The starting design is a nanobody that lies against helices of its target, a YbgC/FadM family acyl-CoA thioesterase from Pseudomonadota, using both its CDR loops and its framework.

Target sequence: MANVLKKFTYQTKIYYEDTDAGGIVYYANYLKYFERARTELIYSFGYNHKELNDKFDIKIVVHKFSITYKKPIFFEDKIIVESFVRDVSNLRIEMAQNVLRDKEVLAEAMVELVTIDNMGKPKIIPEDLKVKLSSCIQLKT

Starting nanobody sequence: QVQLQESGGGLVQAGGSLRLSCAASGSIAGAQFMTWYRQAPGKQREWVATMFLDGSVKYASSVEGRFTLSRDNAKNTVYLQMNSLKPEDTAVYYCNLVLDNKAYWGQGTQVTVSS

Predicted starting complex, target first:
Amino acid sequence: MANVLKKFTYQTKIYYEDTDAGGIVYYANYLKYFERARTELIYSFGYNHKELNDKFDIKIVVHKFSITYKKPIFFEDKIIVESFVRDVSNLRIEMAQNVLRDKEVLAEAMVELVTIDNMGKPKIIPEDLKVKLSSCIQLKT
Amino acid sequence: QVQLQESGGGLVQAGGSLRLSCAASGSIAGAQFMTWYRQAPGKQREWVATMFLDGSVKYASSVEGRFTLSRDNAKNTVYLQMNSLKPEDTAVYYCNLVLDNKAYWGQGTQVTVSS
């Protein structure tokens, strides 16, 4: 049986400012949609980035990101970003993220996040956040 | 919008027990996470226990074996049974519920464990 990953979704609409002269989303703007989706996922666990930074001295930063652009996103499209937690360690979170229009996959990404303190040194993820993230990667039946 | 109300806190001697309740104004059946936190004066908020959608529970090492987290979906209530209480358990206990990707918090209930 393959693992069933918990799916997190973030929906947004594409505005003129997201696009180039041809009405197509500029490739770097995909990173904004992925980041917003990850931020909403953190909120759903009962955290926010300000609290993590101010009270726990933790910043979550992108270490590695790869994206495959399959189809363009157009002005006024309604898109969904799907996010899946693939793996969690003490210092790293690996996620898969996809952009869809309806049921059509427009882009696929893998992101590796790391946790650091305000001095930029590695810092262990808070225990309950790690437990919550880990719970999302295993649904073996 | 879900409102949470904690109850069951109070003063107890070390070694005693308390049962905290967190009553929700709406259904908790689909809750992604049901969590208790605690905060002592001058300390950071500390994770206590989390129940997941499938009913499994994880506990902080400081309370494992002494505390039991449970729920009653019919009453929309989450319970924290606290046994073998220690002075170090003295804190305000907060209930947290994550439902439909939104976090809800109670106002807290005071637990005081005297030596």

Residues are numbered sequentially along each chain, not by an antibody scheme. The binder's F33, in CDR1, rests on target F45 and K132. In CDR2, F52 covers target V131, K132 and S135, while K58 leans on V131. Framework Y37 hydrogen-bonds to target D128, and framework W47 lies across target E127, D128 and V131. In CDR3, N101 meets target S44 and A103 meets target G46.

Every structure here is computed, and every gain, loss or lack of effect is an estimate rather than a measurement. Each variant mutates the binder and is compared with the baseline, the best design up to that point.

The first variant combines Q32R in CDR1 with Y59T in CDR2. Q32 has no stable contact, and Y59 only grazes target E127. Predicted binding is essentially unchanged, so the starting design remains the baseline. R32 reaches target F8 and hydrogen-bonds to target S44, including its backbone, while T59 makes no lasting contact. New hydrogen bonds need not bring a net gain, perhaps because polar groups must give up water to form them.

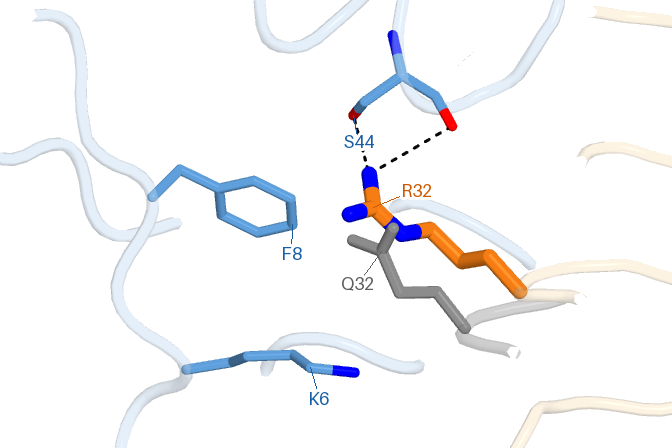
Q32R near target K6, F8 and S44, with the old side chain in gray, the new one in orange and target residues in blue. These views use one predicted model apiece and draw its polar contacts as dashes; the text counts only contacts that most of the models share.

Next come F33V, F52W and V98R. F33 sits on target F45 and K132, F52 on target V131, K132 and S135, and V98, in CDR3, brushes target S44, F45 and G46. Predicted affinity falls sharply. The variant has no reliable placement on the target. Shrinking one ring, enlarging another and adding a charge could each disturb the fit, and their effects cannot be separated.

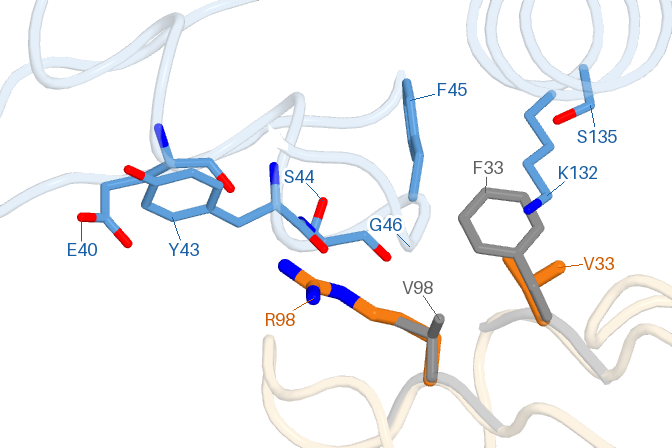
F33V and V98R, laid onto the baseline pose, near target S44, F45, G46 and K132.

F33N with V98I alters the ring on target F45 and K132 and the valine at the edge of target S44 to G46. This variant ranks far lower, with no dependable pose. Isoleucine adds only one carbon, whereas asparagine replaces a broad nonpolar surface with a small amide. That makes F33N the likelier cause, though it is not tested alone.

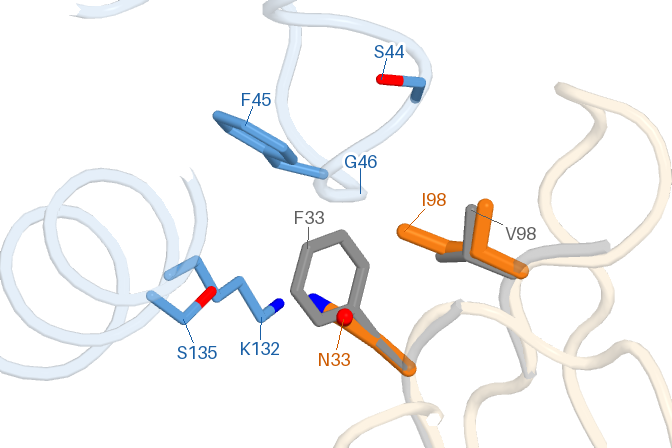
F33N and V98I, laid onto the baseline pose, beside target S44, F45, G46 and K132.

F33D and F52T replace both phenylalanines, which together cover target F45, V131, K132 and S135. The pair is predicted to be very harmful, and no convincing complex forms. An aspartate might seem a good partner for target K132, but a lysine also offers a long hydrocarbon stem, and this patch probably favors nonpolar cover.

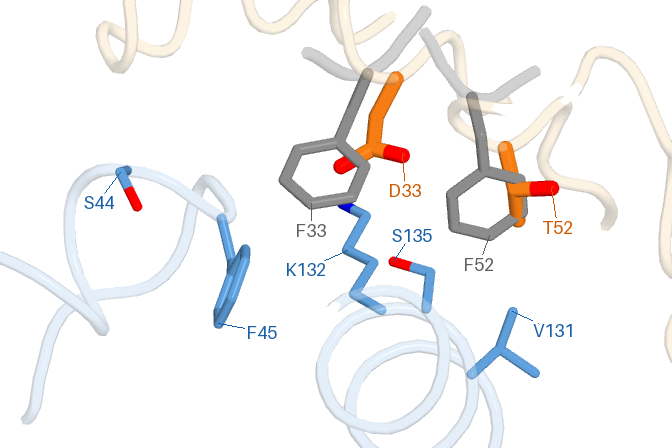
F33D and F52T with target F45, V131, K132 and S135.

K58L changes only the CDR2 lysine that leans on target V131. Predicted binding is greatly reduced, and the pose becomes uncertain. Leucine ought to suit a valine neighbor, so that contact does not explain the result. The lysine's flexible reach, or its charge near the acidic target E127 and D128, may matter, although no salt bridge is seen.

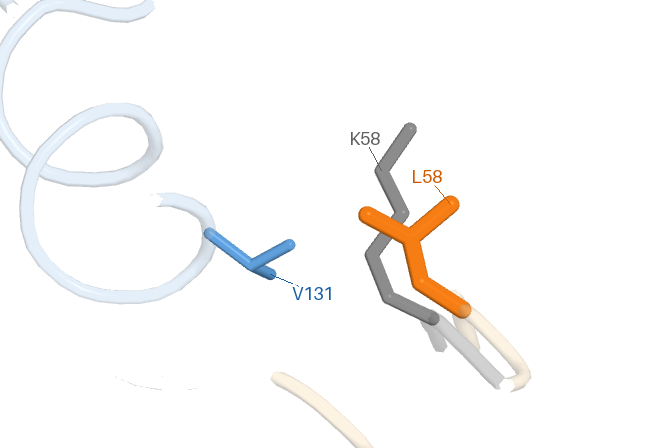
K58L beside target V131.

In CDR3, N101I and A103L replace the residues on target S44 and G46, respectively. Predicted affinity decreases, and the starting design is still the baseline. L103 keeps the contact with target G46, but I101 only skims target Y43 and S44. The added hydrophobic bulk apparently finds little to fill on this surface.

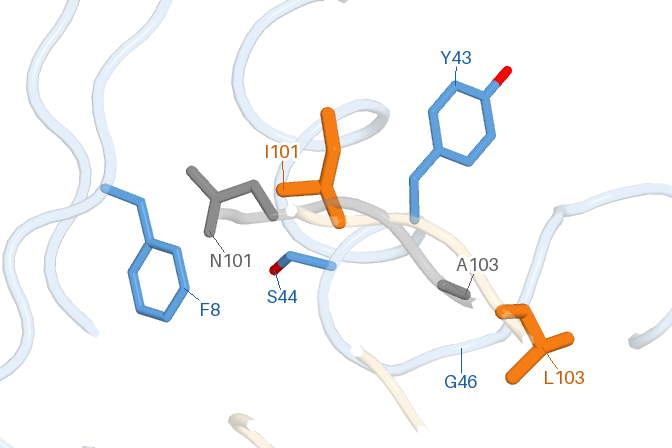
N101I and A103L near target F8, Y43, S44 and G46.

F33Y and F52H put different rings at the positions facing target F45 and K132 and target V131, K132 and S135. The variant ranks much lower and cannot be placed with confidence. Both new rings are more polar than phenylalanine, which suggests that being aromatic is not enough here, though either mutation could be responsible.

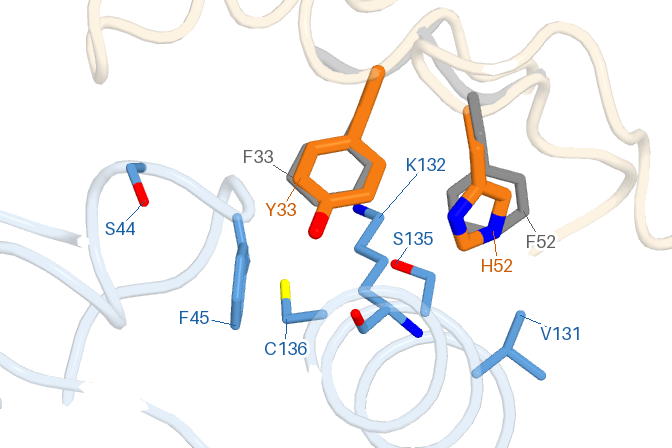
F33Y and F52H, laid onto the baseline pose, with target F45, V131, K132 and S135.

N101Q lengthens the CDR3 side chain that meets target S44 by one methylene. Predicted affinity increases, and this variant becomes the baseline. The pose shifts, with Q101 lying against target L5 and F8 and hydrogen-bonding to the backbone of target T9, in a strand. The binder's Q32 also picks up target V4 and L5, including a backbone hydrogen bond to L5. The extra length probably lets the same amide reach a partner that asparagine cannot.

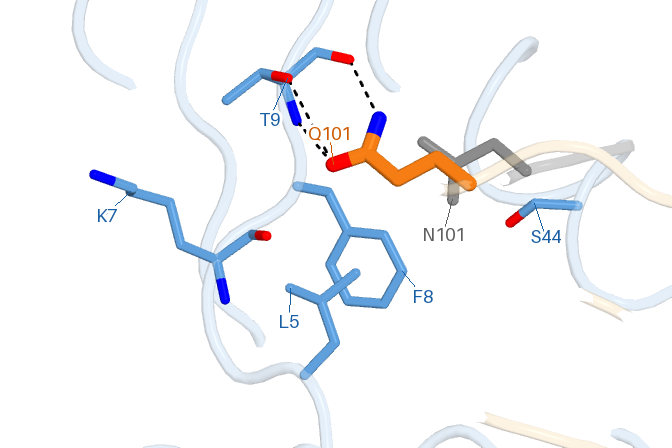
N101Q with target L5, F8, T9 and S44.

The next variant carries F33Y, D54H and Q101T. F33 rests on target F45 and K132, D54 in CDR2 has no regular partner, and Q101 holds target L5, F8 and T9. Predicted affinity drops steeply. Y33 keeps the phenylalanine's contacts and H54 stays free, but T101 retreats to target S44. The pose moves, the binder's Q32 loses target V4 and L5, and its R45 comes close to the like charge of target K55. Losing glutamine's reach plausibly contributes, though the other mutations may too.

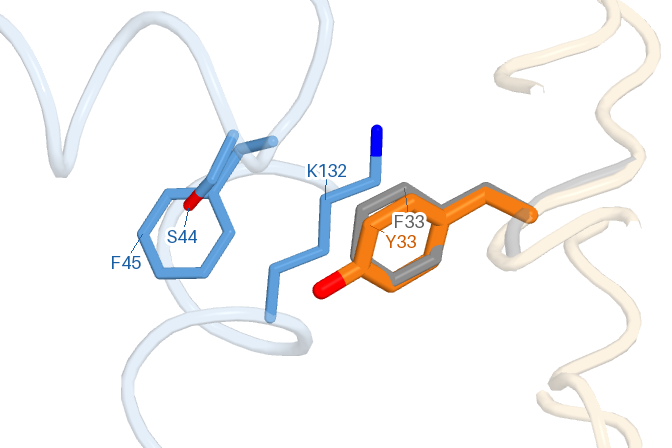
F33Y, with the old binder laid onto the new pose, near target S44, F45 and K132.

A103F enlarges a CDR3 alanine that, in this baseline, sits against target S44. The mutation is predicted to be strongly harmful, leaving no trustworthy pose. There is probably too little room for a ring so close to the target helix, which also fits the decline when leucine occupied this position alongside N101I.

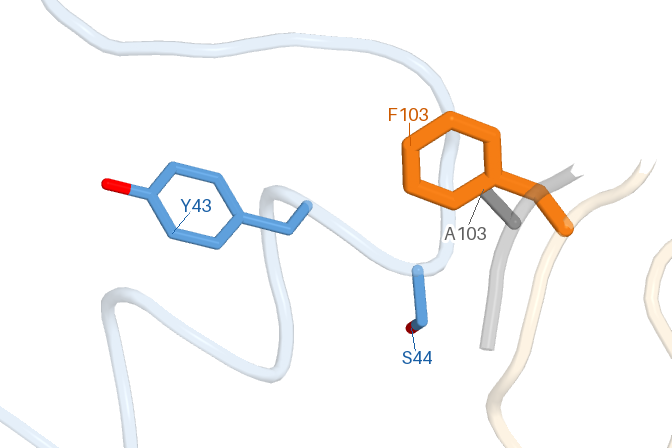
A103F next to target Y43 and S44.

K102T changes a CDR3 lysine that has no consistent target contact. It is predicted to be harmless but no help, and is not carried forward. T102 is likewise free of the target. Elsewhere, the binder's Q32 and R45 lose hydrogen bonds to the backbone of target L5 and G46, and Q101 leaves L5, so those contacts seem individually to count for little.

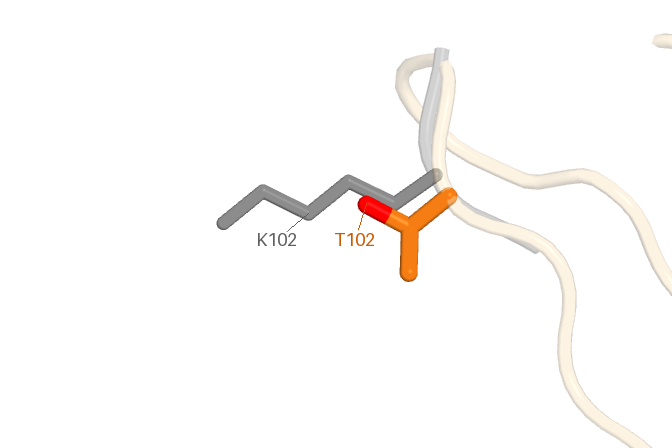
K102T, with no target residue near enough to be drawn.

L53T replaces a CDR2 leucine that lies on target N3. The variant ranks about level with the baseline, which stays. T53 makes no stable contact, and the binder's Q32 trades target V4 and L5 for K6. The target's extreme N-terminus appears to offer interchangeable contacts of little value.

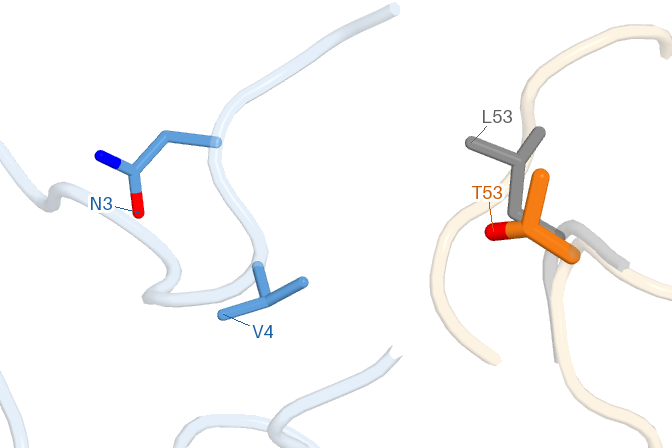
L53T near target N3 and V4.

L53Q puts a longer polar residue in place of the same leucine on target N3. Predicted binding is effectively unchanged, and the mutation is not kept. Q53 has no lasting partner, the binder's Q32 loses target V4 and its hydrogen bond to L5, and framework Q44 leaves target F56. Position 53 thus seems tolerant of polar side chains.

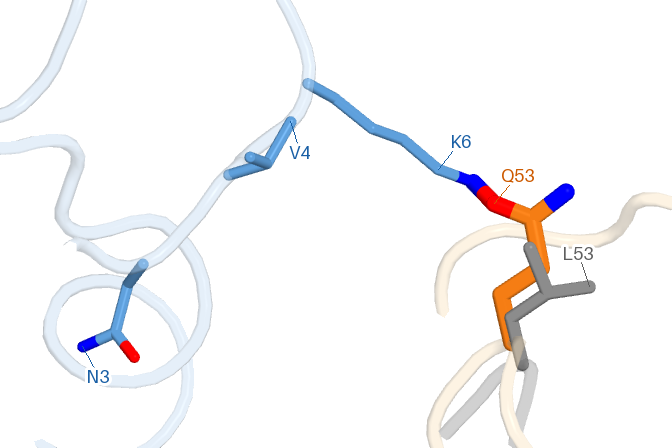
L53Q near target N3, V4 and K6.

F33R, on its own, replaces the ring on target F45 and K132. Predicted affinity decreases drastically, and no credible pose remains. This isolates position 33 as sensitive. Arginine probably both forfeits the nonpolar fit and brings a positive charge up to target K132.

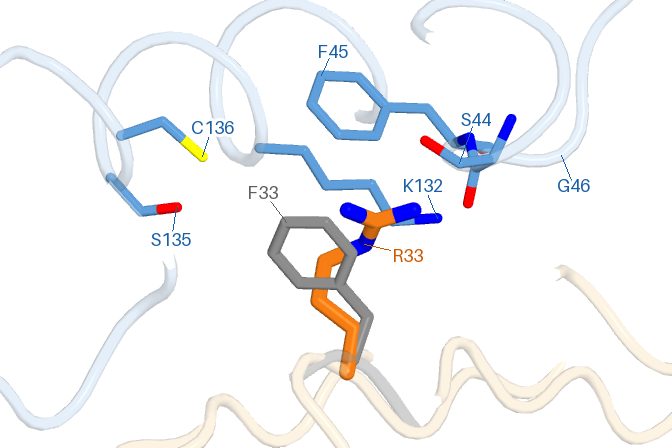
F33R, laid onto the baseline pose, with target F45, K132 and S135.

K58V and Q101N change the lysine on target V131 and the glutamine on target L5, F8 and T9. Predicted binding is much reduced. V58 still touches target V131, but N101 returns to target S44. The pose shifts, the binder's Q32 again loses target V4 and L5, and its R45 approaches target K55. Undoing N101Q likely explains part of the loss. Valine may add to it since, like leucine, it lacks the lysine's length and charge.

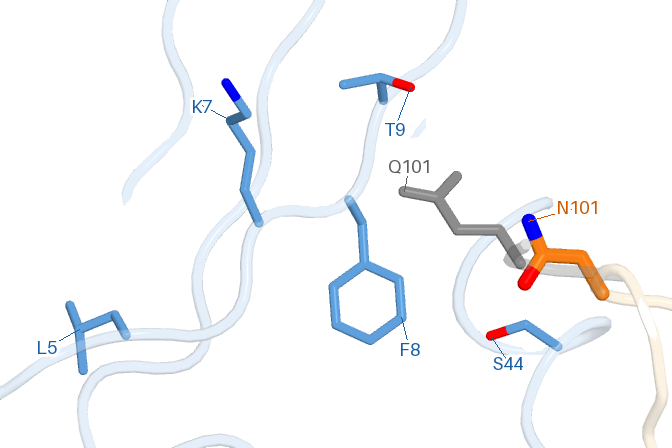
Q101N with target L5, F8, T9 and S44.

F52L, L53M and D100E arrive together. In this baseline F52 covers target V131 and S135, L53 lies on target N3, and D100 in CDR3 has no steady partner. Predicted binding is improved, and all three mutations are carried forward. L52 keeps the phenylalanine's contacts, M53 reaches target C136, and E100 remains free. The binder's Q32 loses target V4 and its hydrogen bond to L5, and Q101 leaves L5. Methionine may help by extending nonpolar cover along the helix, but no mutation can be credited individually.

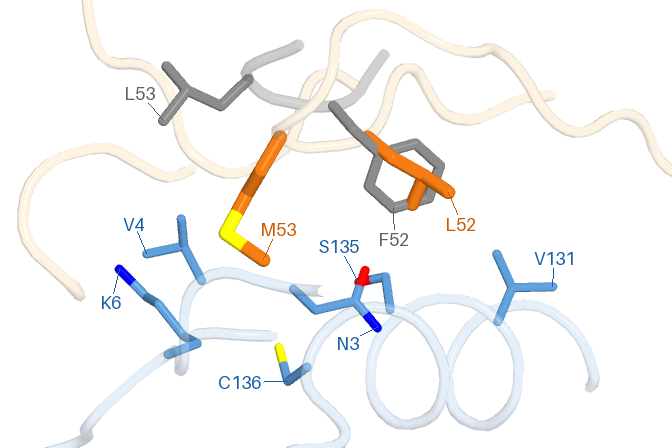
F52L and L53M near target N3, V131, S135 and C136.

Q32W, T35Q and Q101D follow. Q32 now touches target K6, T35 in CDR1 hydrogen-bonds to target K132, and Q101 holds target F8 and the T9 backbone. The variant ranks far below the baseline and has no reliable pose. Aspartate is shorter than glutamine and cannot normally donate a side-chain hydrogen bond, while the larger residues at 32 and 35 may crowd the interface. Any of these could account for the loss.

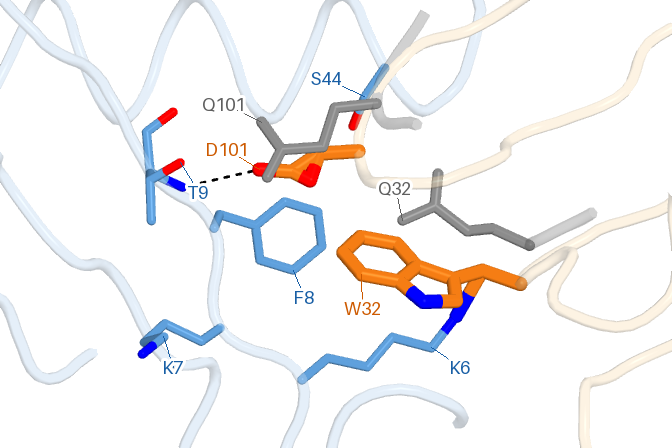
Q101D and Q32W with target K6, F8, T9 and S44.

L52F restores the ring where leucine covers target V131 and S135, and V98T replaces a valine that now rests on target S44. Predicted affinity rises, and both mutations are kept. F52 has the same partners as leucine. T98 stays against target S44 and adds a hydrogen bond to its backbone, and the binder's A103 regains contact with S44. Threonine is nearly valine's shape, so it plausibly adds a bond without disturbing the fit, although the restored ring may share the credit.

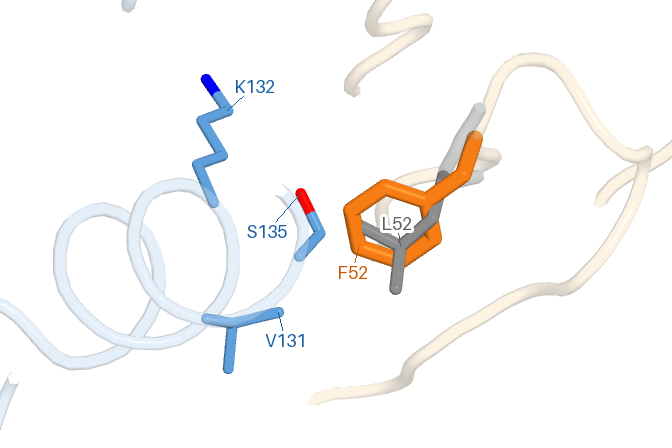
L52F with target V131, K132 and S135.

This last variant is the best design overall. It differs from the start by L53M, V98T, D100E and N101Q, ranks far higher, and has a confidently predicted interface.

Final nanobody sequence: QVQLQESGGGLVQAGGSLRLSCAASGSIAGAQFMTWYRQAPGKQREWVATMFMDGSVKYASSVEGRFTLSRDNAKNTVYLQMNSLKPEDTAVYYCNLTLEQKAYWGQGTQVTVSS

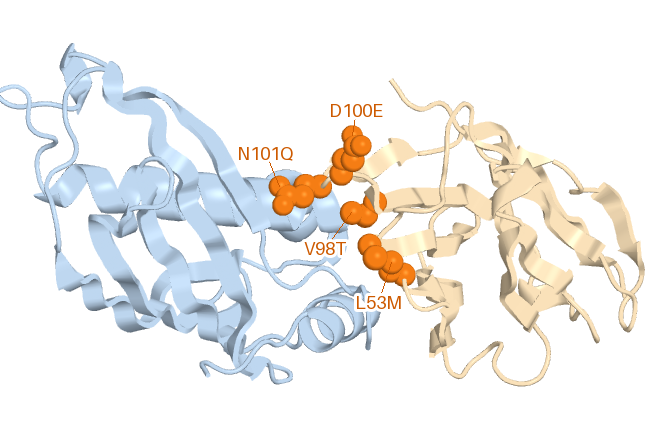
The final complex, with the target in pale blue, the binder in pale orange and the side chains that differ from the start as orange spheres.

For this target, the predictions favor a nonpolar center bordered by well-placed hydrogen bonds. The center is the binder's F33 on target F45 and K132, together with phenylalanine, or possibly leucine, at 52 on target V131 and S135. Around it, the binder's T35 and Y37 hydrogen-bond to target K132, Y37 also bonds to target D128, and W47 covers target E127 and D128. Lysine is favored at 58, against target V131. Further framework support comes from Q44 on target F56, W105 on target G46, and R45, which bonds to the G46 backbone and forms a salt bridge with target E51, though none of these framework positions was varied.

In CDR3, the predictions favor polar side chains of the length needed to reach the target's backbone: glutamine at 101 for target T9, with support from target F8, and probably threonine at 98 for target S44. A small residue suits 103. Binder positions 53 and 102 are more forgiving, and contacts with the target's first few residues seem dispensable. The predictions argue against replacing F33, especially with a charged residue, and against branched hydrophobic residues at 58, shorter side chains at 101 and bulk at 103.